The target is the extradiol ring-cleavage dioxygenase class III enzyme subunit B domain-containing protein from Candidatus Kuenenbacteria.

Target sequence: MLSSAAFCPHPPLSVPAIGQANLAALATTLNSFQKLNLELLALKPDTLILISPQHQKKSAQLIINSAPQYLGSLENFGDLATKIEFSSDPDLLSALQKTDQQLKNGMNFIFEAEPALDYGATIPLYHLAKNLIGVKLLVLYPPADAPLSYNLELGKILQKVLKNSEKKIALIASGDLSHKLSEDSPVGVSPRAKEFDHTLIQMLKHKKIAELIALDPALSIEAEECALGPLTLLLGILYRVPYAPKVLSYEHPFGIGYLTMKMELK

Starting binder: MPEDFRVFPRRDPDTGRIIYYIFYNGRWYLYKPGEPPRRSKNPKVYARVIEWIAWKGKPDPDLVDEIFDELGEESFED

Structure prediction before any mutation:
């Protein structure tokens, strides 16, 4: 059953070997990562479920990474030393395969065995899973280009799978907000980027889920964000689950919005 | 854009690794991930390159990139 839920960013510069002199600019994000790690160490989950937006290809359907083992590395960011390893959760994978066989109305899951983790998974795991011994992992990718309401419905389906499991499950959704907040951005500045980040954070804090799924797609496109997919899947999993949203940190030292948020289950 | 920032990924034919030529505000930089520690004298340029790699930086290896013809030798500031 679901025992923990959080949303966090995935900045490569948060890893000391990569961030170097820039690491200090992420101090509040790093502090939030440490808080979440300490909470996970105390919880001792059987399985982490990680929702990443960084699949190489867009899909109209949920992608489930069905590899039996995962390896996270950061070589493309110049860190040749970091290797993190996880075994998958075969019981949850089997339950998801059974659920897929029962889906209707053109819904299906895509199962893809990819042992190499994307950086959207590796960066949160580097921080949050530090010293979590023996924890299993499952990596999910939300549909791209699907309506946000579709991701919410997928999350409700996943909630039933998690509710029927006896495992202690911690859920982490990974995403960065706008990539266009300041001149420090590698992809330019948009005046609407601050509007996107502010609006999203307020909707999350006040549980305005109906307004969130109705957000103008043009605002998201202009911001160049990768948070809405993972967030709407997370919020679907939390459908009618009592929780208190808590912002742990928000900063944008490199022109990219880094939000860390705990969904405190009641 | 008020700043001129462009990144040119290239496959190193000797190693097969992706290396990055960066033009930033009239200066050229070279970034080779994973080589012995070389620190940019400009941490802001380095951070922008890392974030570019994260968000934009997977060149399609099947696309023919333009061959750089003019960097000459060490036009980079170090």

All structures and binding effects described here are computed predictions, not measurements.

The complex formed by the target and the binder bearing A47M and I50W is predicted to be far looser than with the starting design. Both positions lie on the binder's first helix, where A47 rests against target L13 and F254, and I50 nestles among target P12, L13, I18 and F77. The variant cannot be placed reliably on the target. Both new side chains are larger, so either may crowd this hydrophobic patch.

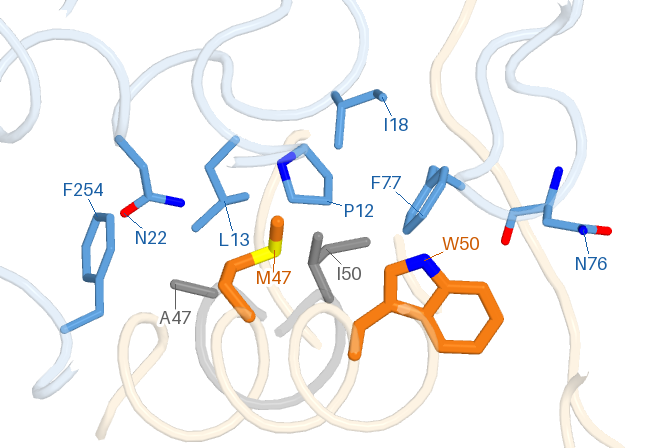
I50W and A47M near target L13, I18, F77 and F254, with old side chains gray, new ones orange and target residues blue. In every panel, a dashed line is a polar contact in that particular model; only those that persist from model to model count as bonds in the text.

With I50Y and W55T, the binder is predicted to hold the target much less firmly. Binder W55, on the same helix, lies against target H179, V187, E224 and C226 and hydrogen-bonds to E224. Threonine can hardly cover that surface, while tyrosine brings a bulky ring and a hydroxyl to the nonpolar site of I50. No dependable binding arrangement emerges, and either substitution could be responsible.

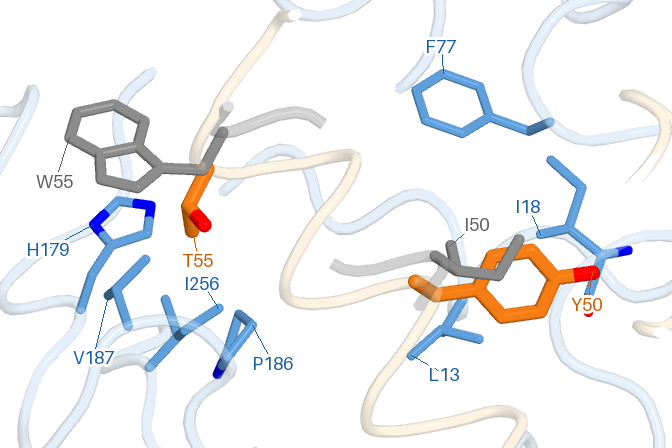
W55T and I50Y, overlaid on the earlier design's pose, near target L13, I18, F77, H179 and V187.

Consider P33D and A54V. Relative to the running best, still the starting design, the predicted affinity is sharply lowered. Binder P33, in a loop, only grazes target E75, N76 and G78. Helical A54 fits against target P12, F77 and Y119, and its backbone hydrogen-bonds to Y119. The variant's placement is uncertain, but branched valine may be too wide there, and aspartate could repel target E75.

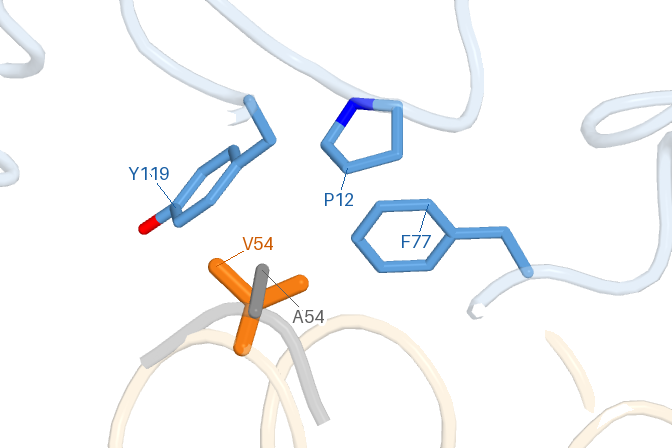
A54V beside target P12, F77 and Y119.

What happens to predicted binding with F5L, I19V and K58E is that it goes down. Binder F5, on the first strand, leans on target P186, a contact that the smaller leucine does not keep. Strand position 19 makes no lasting contact either way, and loop position 58 gives up a faint touch on target Q56. Binder R48 also stops resting against target D184. These losses may explain the drop, though no substitution is isolated.

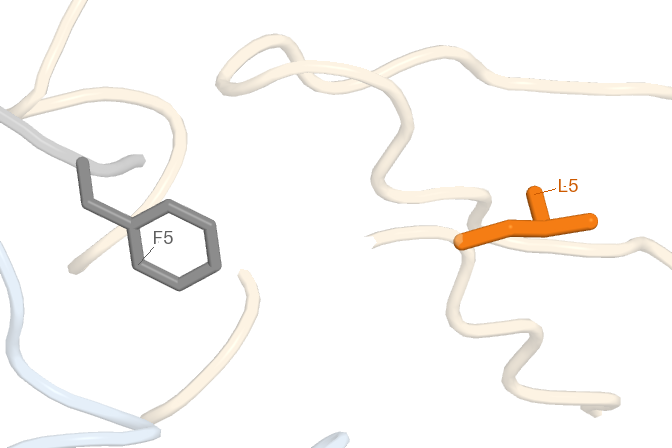
F5L, with the old binder overlaid on the new pose and no target residue near enough to draw.

For the variant with F5M and E51W, the interface with the target is expected to bind far worse. Binder E51, on the first helix, lies along target L13, P186 and I256 and hydrogen-bonds to Y258. Tryptophan removes the carboxylate and adds considerable bulk, while methionine takes away the ring that meets target P186. Either could matter, and the model finds no convincing fit.

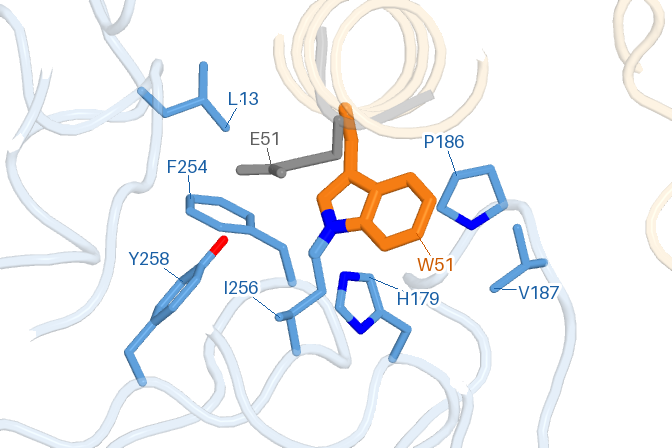
E51W among target L13, P186, I256 and Y258.

The complex formed with the binder bearing A47G and E51D is likely much looser than with the running best. Glycine removes the methyl group facing target L13 and F254 and tends to destabilize helices. Aspartate keeps the charge of E51 but may be too short to reach target Y258. Both explanations are inferences, since the variant has no trustworthy placement.

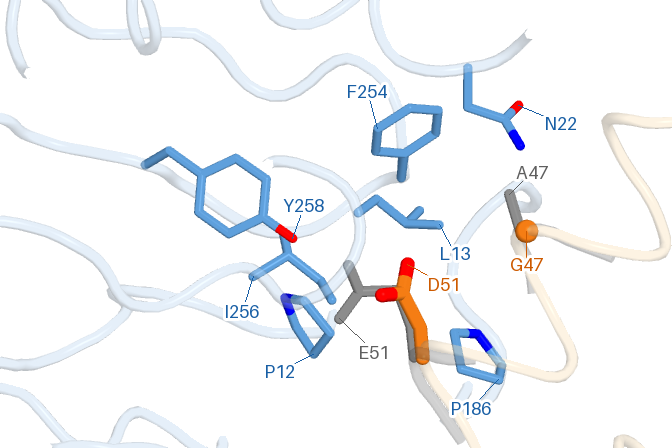
E51D and A47G near target L13, P186, F254 and Y258.

With P2R and E77R, the binder is predicted to hold the target far more firmly. Both sit in loops near the binder's ends. P2 brushes target E183, but neither arginine makes a lasting contact. Elsewhere, binder R6 gains a salt bridge with target E75, F8 settles against target N76, and R10 hydrogen-bonds to the backbone of target P186. Binder F5 leaves P186, and binder Y31 and R48 lose hydrogen bonds to the backbones of target F77 and D184, respectively.

Added positive charge may suit the target's nearby acidic residues, though the contacts do not show how either substitution acts. Both are carried forward in the new running best.

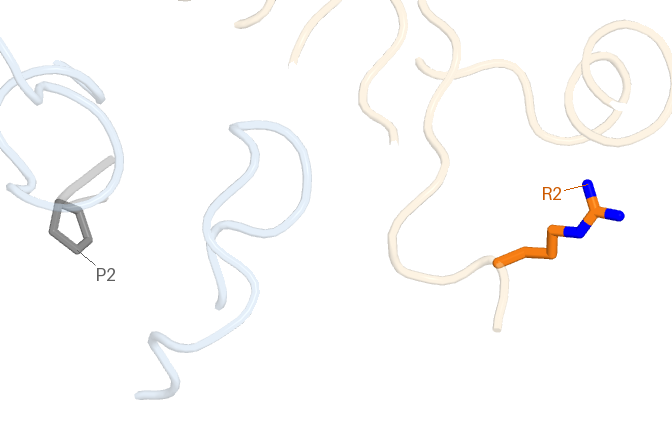
P2R, with the old binder overlaid on the new pose and no target residue near enough to draw.

Consider R6K and R48Q. Relative to the running best, the predicted affinity is neither appreciably raised nor lowered. On the first strand, lysine still touches target E75 but trades arginine's salt bridge and backbone hydrogen bond there for a hydrogen bond to target N76. On the first helix, R48 lies against target S185 and P186, whereas glutamine rests on D184 and hydrogen-bonds to the backbone of E183, D184 and S185. Gains and losses may cancel, and neither substitution is kept.

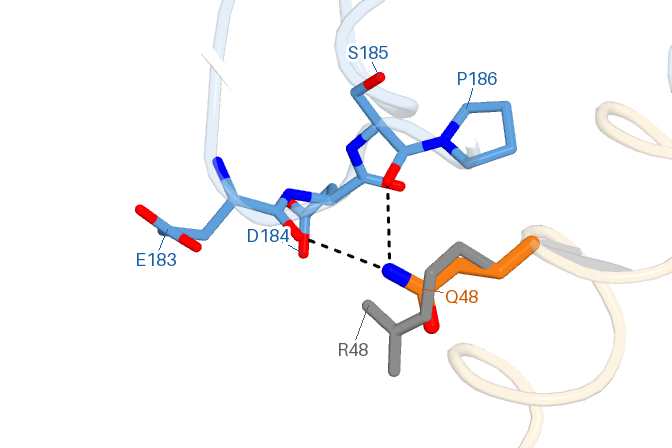
R48Q beside target E183, D184, S185 and P186.

What happens to predicted binding with V64A, F68L and E70R is that it stays about the same. All three positions are on the binder's second helix, and none engages the target consistently before or after, which probably explains the tolerance. The running best is unchanged.

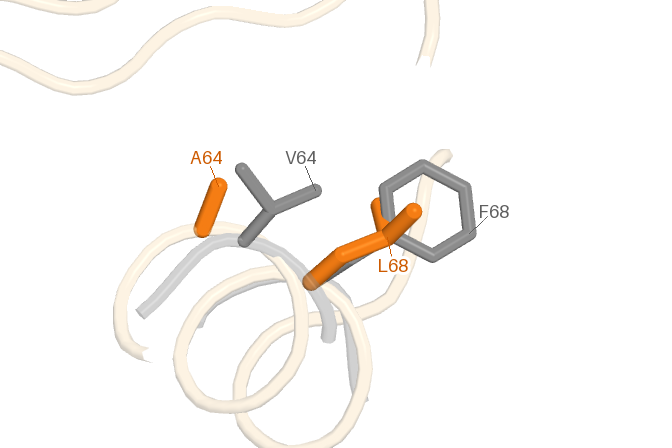
V64A and F68L, with no target residue near enough to draw.

For the variant with D4R and A47V, the modelled interface binds far worse. Binder loop residue D4 skims target L80, and arginine loses that touch. V47 keeps alanine's contacts with target L13 and F254 and adds N22. However, the binder loses the R6 salt bridge to target E75, the F8 contact with N76 and the W28 contact with F77. Valine may nudge the binder out of position, although D4R could also be responsible.

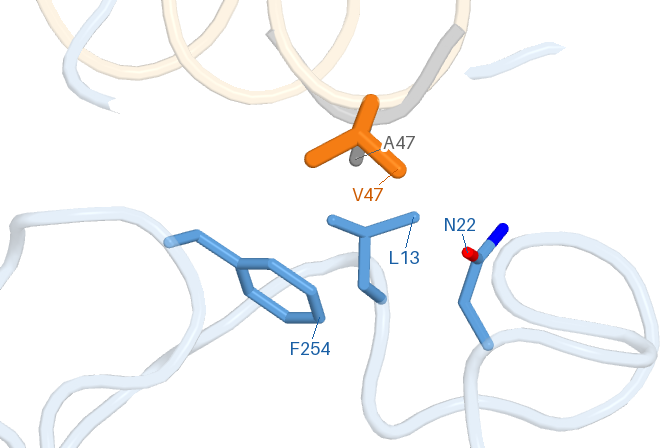
A47V beside target L13, N22 and F254.

The complex formed with the binder bearing D4Q, R6Q and A54E is likely far looser than with the running best. D4 has only its light touch on target L80 to lose, but neutral Q6 cannot form a salt bridge with target E75. A54E puts a long, charged side chain into alanine's niche among target P12, F77 and Y119. That seems the harshest change, but the variant cannot be positioned with confidence and the effects are inseparable.

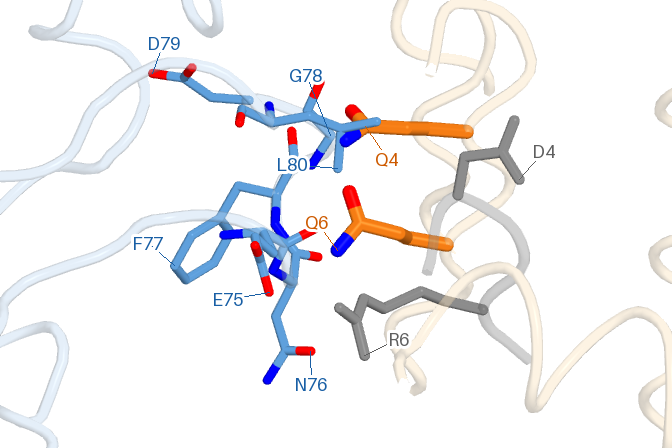
R6Q and D4Q, overlaid on the earlier design's pose, near target E75, N76 and L80.

With F8H and K56R, the binder is expected to hold the target much less firmly. On the first helix, R56 preserves lysine's contact with target V187 and salt bridge to E224. On the first strand, the more polar H8 loses phenylalanine's contact with target N76. Binder R6, R10 and F23 also lose their respective links to target E75, P186 and G78, while F5 and Y31 regain their original contacts. This suggests that F8 helps seat the strands, though K56R cannot be ruled out.

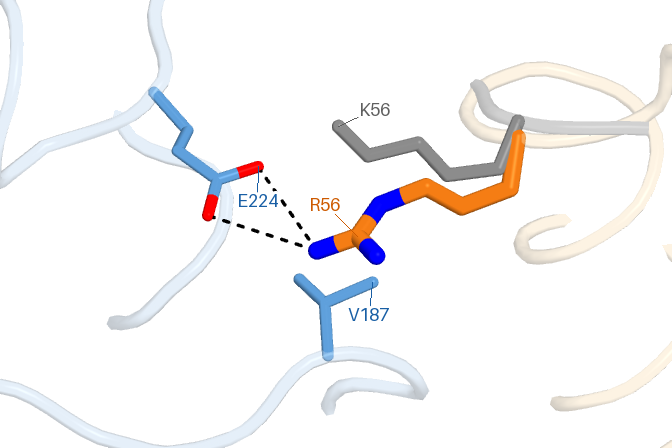
K56R beside target V187 and E224.

Consider P43S, A47I and A54Y, all on the first helix. Relative to the running best, the predicted affinity is greatly lowered. Binder P43 rests on target A21, with a backbone hydrogen bond to N22, and serine would offer less nonpolar surface. Isoleucine and tyrosine enlarge both interface alanines, plausibly pushing the helix away from target F254 and Y119. No reliable complex emerges to distinguish these possibilities.

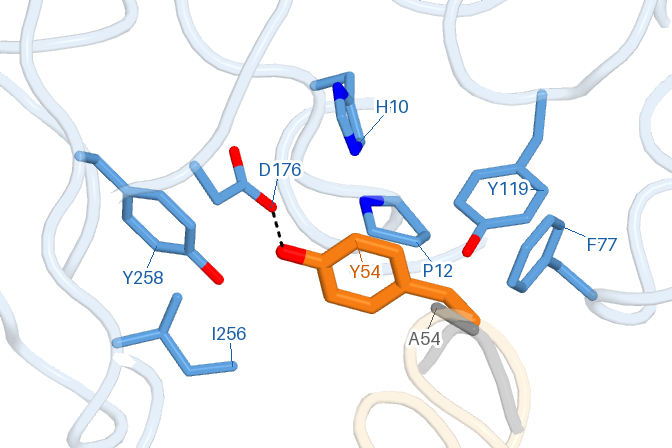
A54Y near target P12, F77 and Y119.

What happens to predicted binding with S40I, P59F and F68L is that it goes up. Binder loop position 40 and helix position 68 make no sustained target contact before or after, and loop residue F59 only grazes target N76, as proline does. Binder R6 even loses its salt bridge to target E75, so the contacts do not explain the gain. F68L also appears in an earlier neutral design, but none of the three is tested alone. All are carried forward.

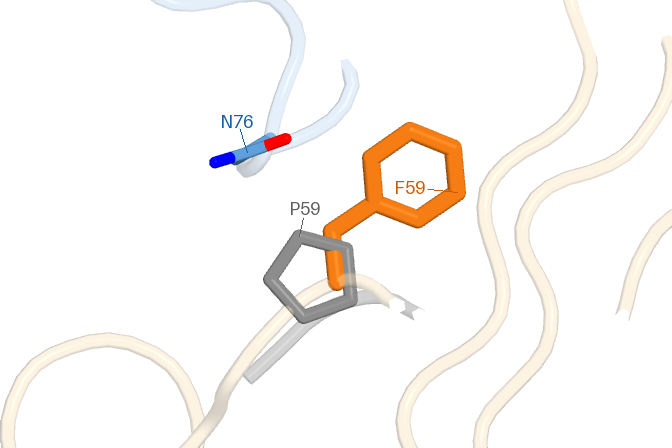
P59F beside target N76.

The best design overall carries P2R, S40I, P59F, F68L and E77R, and is predicted to bind far better than the start, with a confidently modelled interface.

Final binder: MREDFRVFPRRDPDTGRIIYYIFYNGRWYLYKPGEPPRRIKNPKVYARVIEWIAWKGKFDPDLVDEILDELGEESFRD

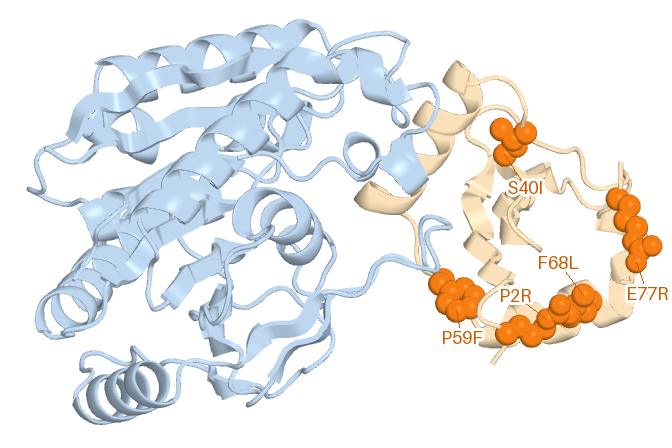
The whole final complex, with the target pale blue, the binder pale orange and side chains that differ from the start as orange spheres.

The predictions favor leaving the contact face of the binder's first helix intact. That means alanine at 47 against target F254, alanine at 54 against P12, F77 and Y119, and aliphatic I50 against P12, L13 and I18. It also means a glutamate at 51 reaching target Y258, a large aromatic at 55 across H179, V187, E224 and C226, and a positive charge at 56 for E224. Binder P43, Y46, W52 and I53 add contacts with target A21, I18, P186 and F77, respectively.

On the binder's strands, the favored design lays aromatic F8, F23 and W28 along the target loop from N76 to L80, while R6 and R10 supply hydrogen bonds. Binder positions 6 and 48 appear to accept some polar alternatives, and the second helix tolerates change. The predicted gains come from positions with little or no target contact, including arginines near the binder's ends. The predictions disfavor resizing binder residues 47, 50, 51, 54 or 55, or replacing F8 with histidine, although each of these changes is tested only alongside others.